Side-chain preferences of a nanobody against ribosome modulation factor

The target is ribosome modulation factor, a small bacterial protein associated with ribosome hibernation. The site is a mostly helical surface where aromatic and aliphatic side chains lie among a few polar ones, and the binder is a 126-residue nanobody. All structures and binding effects described here come from computation, and none has been measured in a laboratory.

Target sequence: MARDIKLGWDVESLNKAYRQGYMAAVMGMARERCPYRGEVVVAAWEAGWEDGEQALRQDAPGLSDRIA

Starting nanobody sequence: EVQLVESGGGVVQPGGSLRLSCAASGFTLSNAVMYWYRQAAGIERELIASIFSNGYIIYVDSVKGRFTISRDNSENTMYLQMNSLRAEDTGLYYCARLAVILPGGNLLNPDWKLYWGQGTLVTVSS

Here is the predicted structure of the unmutated complex.
């Protein structure tokens, strides 16, 4: 992800990090390969990664409670 | 079906407080990525706060320290506690749920979509 701000992460950028984590899990990237550093943005990315892993394991059955 | 209903808006003086509610149905709110947005007249809807599926909460700088998200799992409801309100906080407040839509079940081509409530009006006026 391109850097959006130098002083910290805005909310939109953190939501992009979430979506990137989701796609990373779907594409088979290990959780430990998170490209970010910093507690806040890592938390967003990892939430996405966990949701993407869950979607992958359950063959995306279309239940709304699986969607982030 | 997924539904979100906001309530708790009203007219309040500067420095006052309001608590907004977002009642959810059709999904388990505590497992979802949820947002609060607001829209003032003449400008685009802006994201002001997020709570992720893992419980992590973020706010934009303009509301940080004044607004607090919380959830009540037994009521399937998200709240926004708004303190120290300012005229610039006036606007229509929406809750939203981030969803992923997988056309044809294709995990590699997700369509990211927001489901919105109707909004609740907050007016901060002296």
């Amino acid at each position: 992800m391109a850097r959006d701000i130098k002083l910290g992460w805005d909310v939109e950028s953190l939501n992009k990090a979430y979506r990137q984590g989701y796609m990373a899990a779907v594409m088979g990237m290990a959780r430990e390969r998170c490209p970010y550093r910093g507690e806040v943005v890592v938390a967003a990315w990892e939430a996405g990664w966990e949701d993407g892993e869950q979607a992958l394991r359950q063959d995306a059955p279309g239940l709304s409670d699986r969607i982030a | 079906e997924v539904q979100l209903v906001e309530s708790g808006g009203g007219v309040v003086q500067p420095g006052g407080s309001l608590r907004l509610s977002c009642a959810a149905s059709g999904f388990t709110l505590s497992n979802a990525v949820m947002y609060w947005y607001r829209q003032a007249a003449g400008i685009e809807r802006e994201l002001i706060a997020s709570i992720f599926s893992n419980g992590y909460i973020i706010y934009v700088d303009s509301v940080k320290g004044r607004f607090t998200i919380s959830r009540d799992n037994s009521e399937n409801t998200m709240y926004l506690q708004m303190n120290s309100l300012r005229a610039e906080d006036t606007g229509l407040y929406y809750c939203a749920r981030l969803a992923v839509i997988l056309p044809g079940g294709n995990l590699l081509n997700p369509d990211w979509k927001l489901y919105w409530g109707q909004g609740t009006l907050v007016t901060v006026s002296s």

Residues are numbered sequentially along each chain, without an antibody numbering scheme. In the starting model, the binder's CDR1 lies against target Asn15 and Tyr18, CDR2 spans from Val11 to the helix running through Val40 and Asp51, and CDR3 covers the stretch from Tyr18 to Met27. Each variant is compared with the template, the best design up to that point.

The variant combining Asn54Thr and Tyr56Leu in CDR2 is predicted to bind better than the starting design. Threonine still rests on target Ala47 but lacks the asparagine's hydrogen bond to the Ala43 backbone. Leucine lies on target Ala43 and Ala44, where tyrosine meets Val40 and Ala43. The binder also shifts: its Phe52 reaches target Ala47, and its Trp112 trades target Tyr18 for Met23. An aliphatic side chain may suit this alanine-rich patch, but the variant does not separate the two changes. Both enter the template.

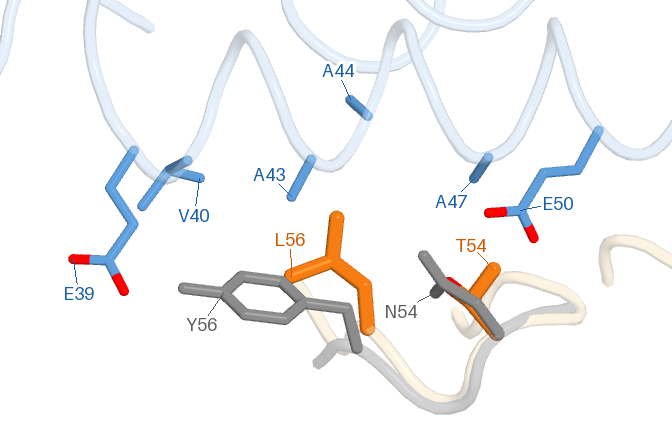
Asn54Thr and Tyr56Leu near target Val40, Ala43, Ala44 and Ala47, with old side chains gray, new ones orange and target residues blue. Here and below, any dashes link polar atoms that lie close in one sampled model; the text follows the consensus of the predictions, so the two can differ.

Ile58Met, also in CDR2, is predicted to bind more weakly and is dropped. Both side chains touch target Val11 and Leu14, so the contacts do not explain the difference. The more flexible methionine may cost more to hold in place.

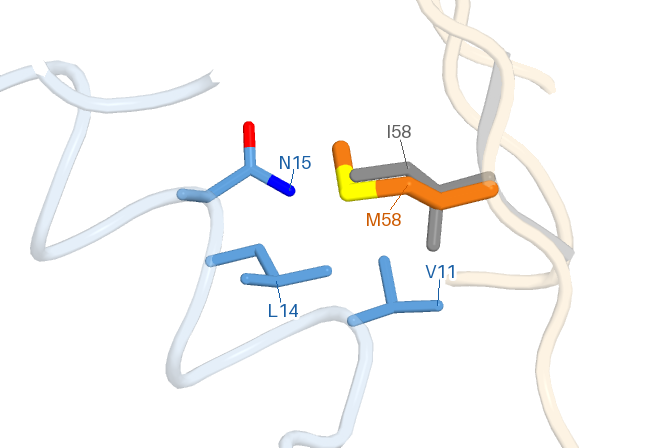
Ile58Met beside target Val11, Leu14 and Asn15.

Leu98Phe in CDR3 ranks far worse than the template. The leucine sits against target Tyr18, whereas the variant cannot be placed reliably on the target. A rigid phenyl ring is plausibly too large for this space, and leucine stays.

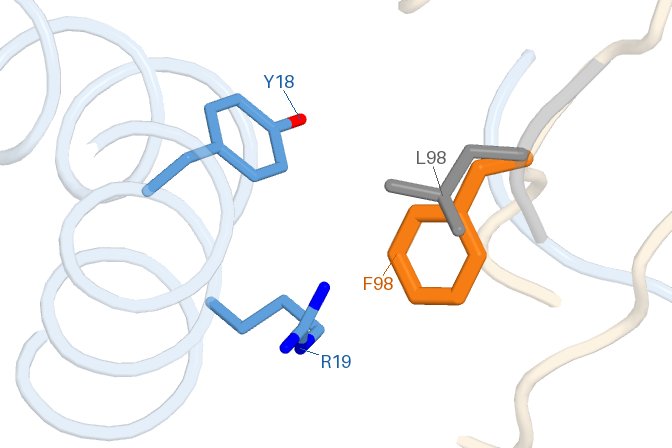
Leu98Phe overlaid on the template's pose, with target Tyr18 and Arg19.

The CDR3 pair Val100Leu and Leu102Tyr is predicted to bind far worse. In the template, Val100 contacts target Tyr22, while the leucine at 102 only grazes target Met23 and Val26. The variant has no dependable binding geometry. Added bulk at either position could be responsible, and neither change is kept.

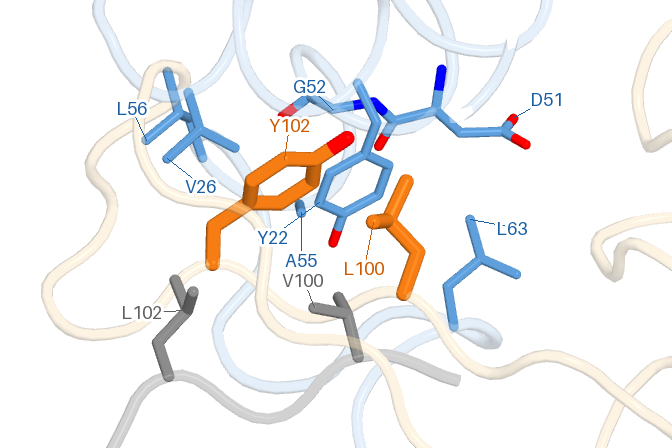
Val100Leu and Leu102Tyr overlaid on the template's pose, near target Tyr22, Val26 and Leu56.

Together, Val33Tyr in CDR1 and Trp112Asp in CDR3 are predicted to be strongly deleterious. The valine touches target Tyr18, and the tryptophan extends across target Arg19, Tyr22 and Met23. No credible complex emerges for the variant. Crowding at one position and loss of a broad nonpolar surface at the other are both possible causes, and the template stands.

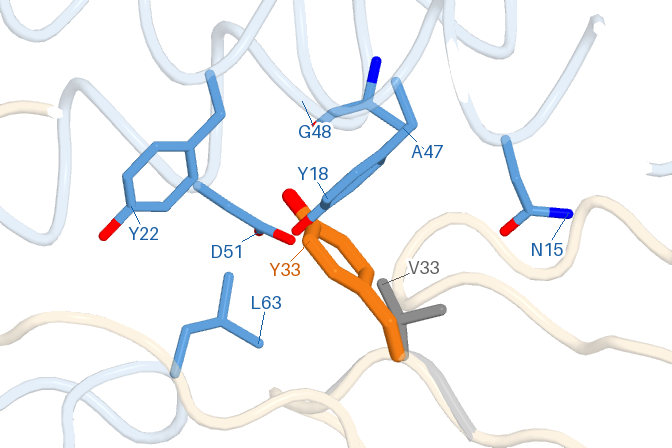
Val33Tyr overlaid on the template's pose, among target Asn15, Tyr18, Tyr22 and Asp51.

Trp112Ser is predicted to bind much more weakly and is set aside. Its placement is uncertain, but serine is presumably too small to replace the indole against target Arg19, Tyr22 and Met23. Replacing the tryptophan is thus enough for a large predicted loss, even with binder Val33 intact.

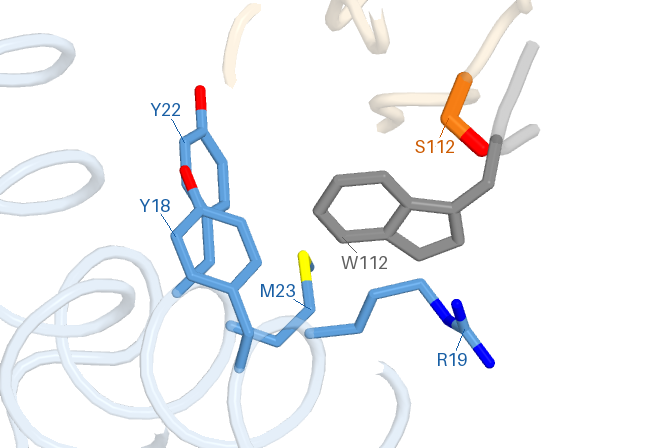
Trp112Ser overlaid on the template's pose, with target Tyr18, Arg19, Tyr22 and Met23.

Val33Asn ranks far worse, so valine remains. The change puts a polar amide where a small hydrophobic group meets target Tyr18, and the model settles on no trustworthy arrangement. Since the two residues are similar in size, the cost of burying a polar group is a reasonable explanation.

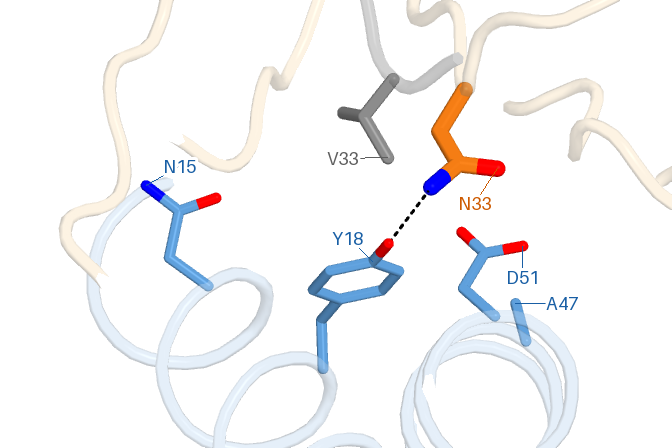
Val33Asn with target Asn15, Tyr18, Ala47 and Asp51.

Pairing Leu98Phe with Tyr115His in CDR3 is predicted to be very harmful, and both changes are discarded. The template's leucine lies against target Tyr18 and its tyrosine just brushes target Asp65, while the variant's contacts cannot be assigned with confidence. Leu98Phe alone already ranks far worse, so this result says little about the histidine.

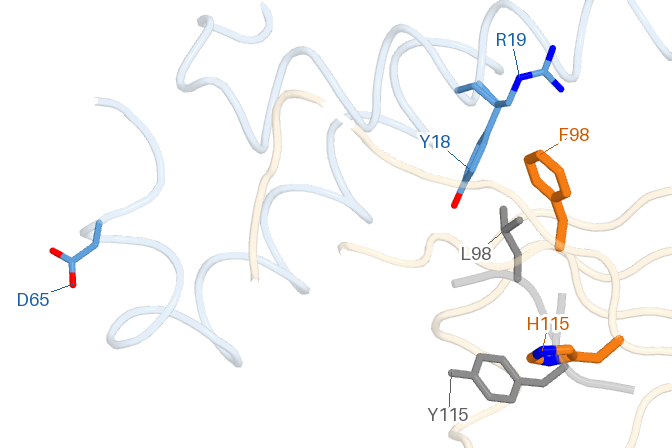
Leu98Phe and Tyr115His with target Tyr18, Arg19 and Asp65.

With Tyr35Val in CDR1, the nanobody is predicted to bind far worse. Tyrosine both leans on target Asn15 and forms a hydrogen bond with it. The variant lacks a reliable docked structure, but valine is shorter and has no hydroxyl, so it probably supplies neither interaction. Tyrosine is retained.

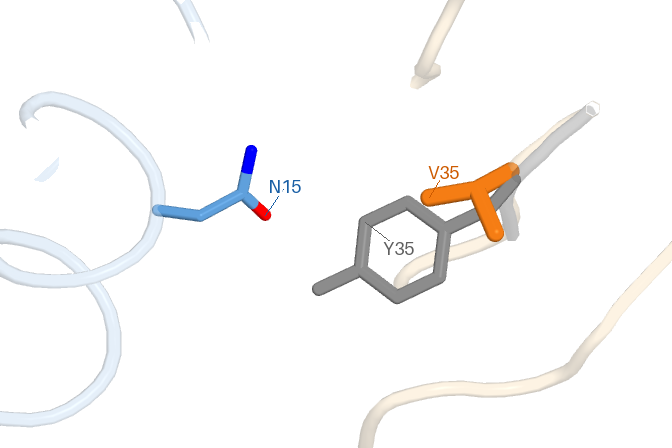
Tyr35Val overlaid on the template's pose, beside target Asn15.

Ser50Thr in CDR2 is predicted to bind more tightly and joins the template. Serine and threonine each hydrogen-bond to target Asn15, so the contacts offer no direct explanation. The extra methyl group may steady the hydroxyl or fill a little space nearby.

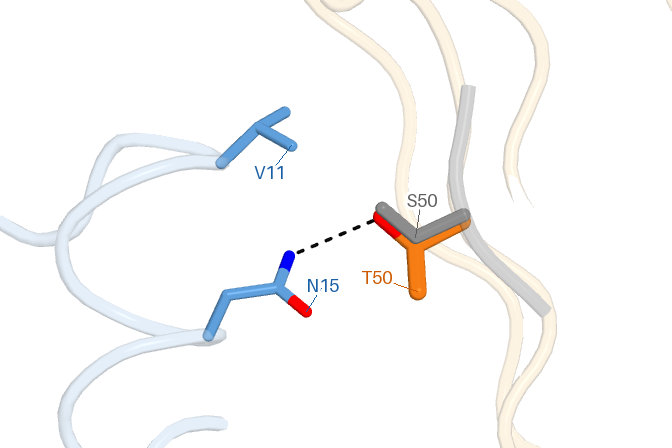
Ser50Thr beside target Val11 and Asn15.

Trp112Ile ranks far worse than this new template and is not adopted. Isoleucine touches target Tyr18 and Arg19 but leaves Tyr22 and Met23, and the binder moves. Its Leu47 gains target Trp9, and its Phe52 exchanges target Tyr18 for Leu14 and Ala43. Meanwhile, target Asn15 loses both its packing with binder Tyr35 and its hydrogen bond with binder Thr50. Hydrophobic character alone seems insufficient at position 112, where the breadth of the indole probably matters.

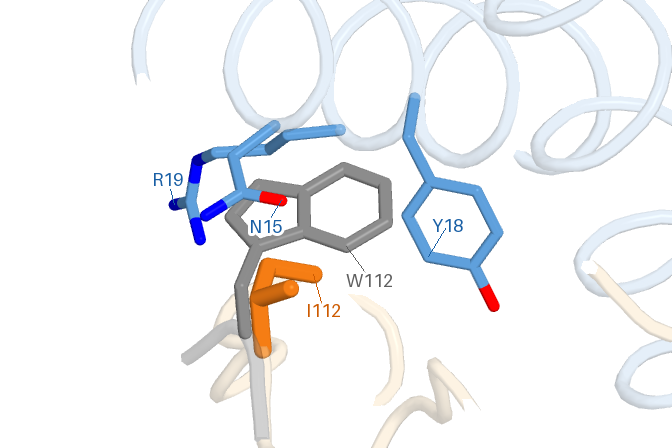
Trp112Ile with the template overlaid on the variant's pose, near target Asn15, Tyr18 and Arg19.

The CDR3 variant carrying Ile101Thr and Trp112Glu is predicted to bind much more weakly, leaving the template unchanged. The isoleucine contacts target Ser64 and the tryptophan covers target Arg19, Tyr22 and Met23, but where their replacements sit is unresolved. Glutamate could in principle pair with that arginine, yet the outcome matches every other loss of the tryptophan. The separate effect of Ile101Thr is unknown.

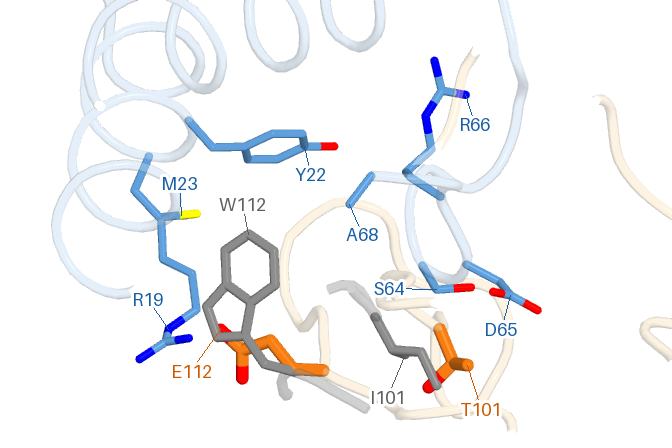
Ile101Thr and Trp112Glu overlaid on the template's pose, with target Arg19, Tyr22, Met23 and Ser64.

Val100Leu on its own is predicted to be strongly deleterious and is left out. Leucine still meets target Tyr22, but nearby binder Leu102 loses its contact with target Met23. The longer side chain may push this part of CDR3 off the helix, which could also account for the earlier result with Leu102Tyr.

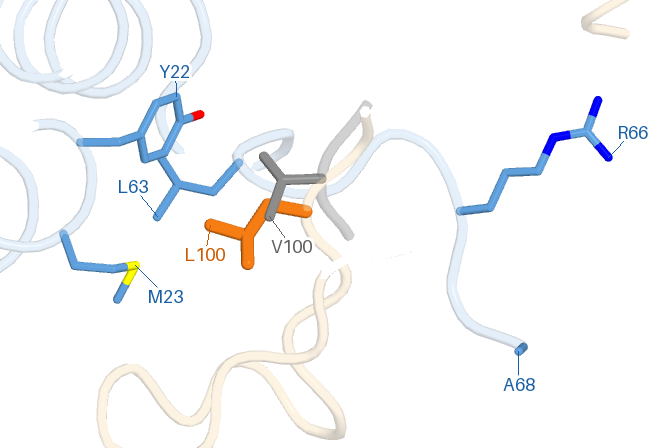
Val100Leu near target Tyr22, Met23 and Leu63.

Phe52Tyr in CDR2 is predicted to bind far worse, and phenylalanine stays. Either ring lies against target Tyr18, Ala44 and Ala47, and the losses appear elsewhere. Binder Thr50 gives up its hydrogen bond to target Asn15, and binder Ile58 and Val60 both part from target Val11. Making room for the added hydroxyl may disturb these neighbors.

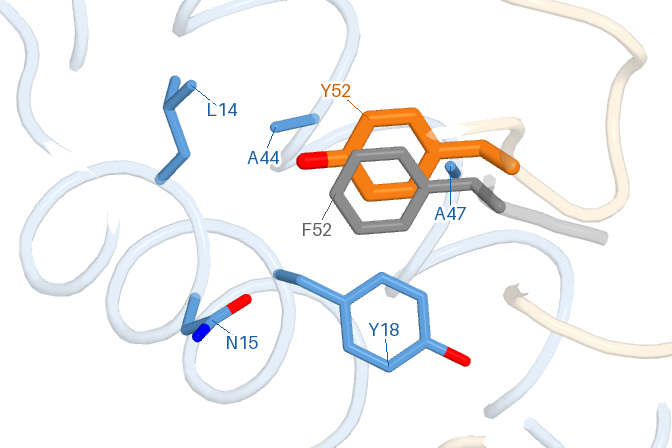
Phe52Tyr among target Leu14, Asn15, Tyr18, Ala44 and Ala47.

The combination of Val33Leu in CDR1 and Thr54Gly in CDR2 ranks far worse and is not carried forward. Leucine keeps the contact with target Tyr18, while glycine hardly reaches the threonine's partner, target Ala47. The binder repositions, bringing its Phe52 onto target Leu14 and breaking the hydrogen bond from its Thr50 to target Asn15. Extra bulk at 33, a looser loop at 54, or both may be the cause.

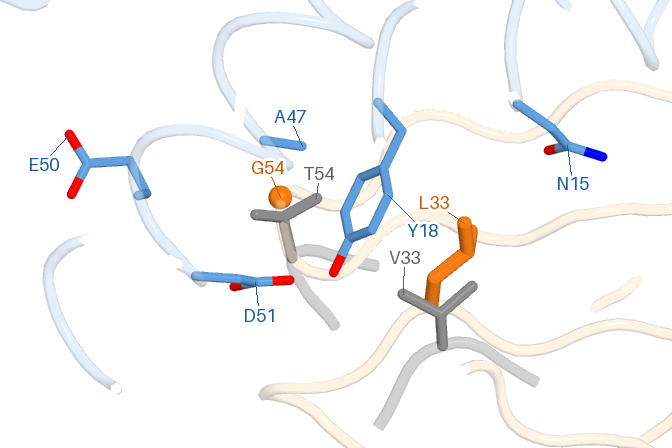
Val33Leu and Thr54Gly with target Asn15, Tyr18 and Ala47.

Thr54Asn, which restores the starting residue, is predicted to be beneficial and is kept. Asparagine maintains the contact with target Ala47 and regains the hydrogen bond to the Ala43 backbone, probably because its amide reaches farther than the threonine hydroxyl. Binder Tyr115 also settles against target Asp65. The result suggests that Tyr56Leu drives the gain in the first variant, although that comparison has serine at binder position 50.

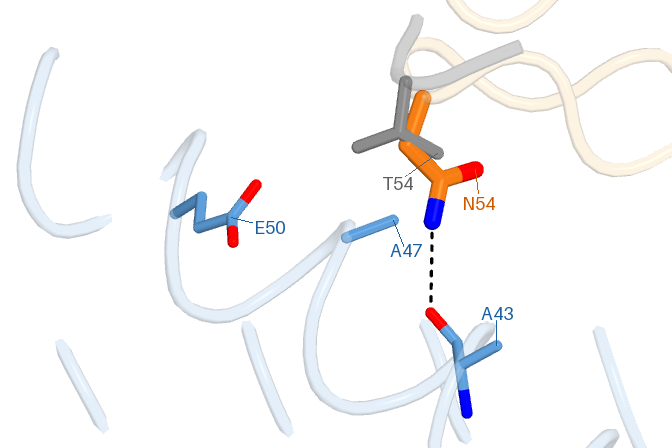
Thr54Asn beside target Ala43, Ala47 and Glu50.

This last variant is the best overall. It differs from the start only by Ser50Thr and Tyr56Leu and is predicted to bind far better, with moderate confidence in the modelled interface.

Final nanobody sequence: EVQLVESGGGVVQPGGSLRLSCAASGFTLSNAVMYWYRQAAGIERELIATIFSNGLIIYVDSVKGRFTISRDNSENTMYLQMNSLRAEDTGLYYCARLAVILPGGNLLNPDWKLYWGQGTLVTVSS

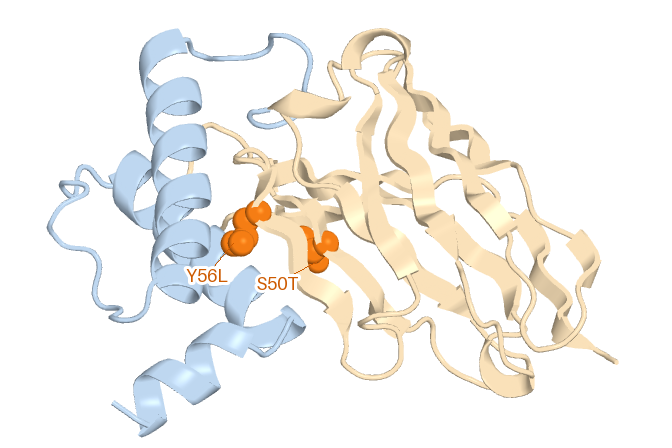
The final complex, with the target pale blue, the binder pale orange, and the changed side chains Thr50 and Leu56 as orange spheres.

The predictions favor a binder that covers target Tyr18, Arg19, Tyr22 and Met23 with closely fitted nonpolar side chains: a broad tryptophan at 112, small valines at 33 and 100, and leucine at 98. In CDR2, they favor phenylalanine at 52 between target Tyr18 and Ala44, leucine at 56 on target Val40, Ala43 and Ala44, and isoleucine at 58 against target Val11 and Leu14. The preferred polar groups have specific partners, with binder Tyr35 and Thr50 bonding to target Asn15, and binder Asn54 to the target backbone. The final model also links binder Ser53 to target Asp51, and binder Arg97 and Tyr115 to target Asp65, though no variant isolates their value. The changes to avoid, on these predictions, are replacing the tryptophan at 112, enlarging 98 or 100, making 33 polar, shortening 35, adding a hydroxyl at 52 and, less severely, placing methionine at 58. Larger residues at 33 also look unfavorable, but they appear only alongside other changes.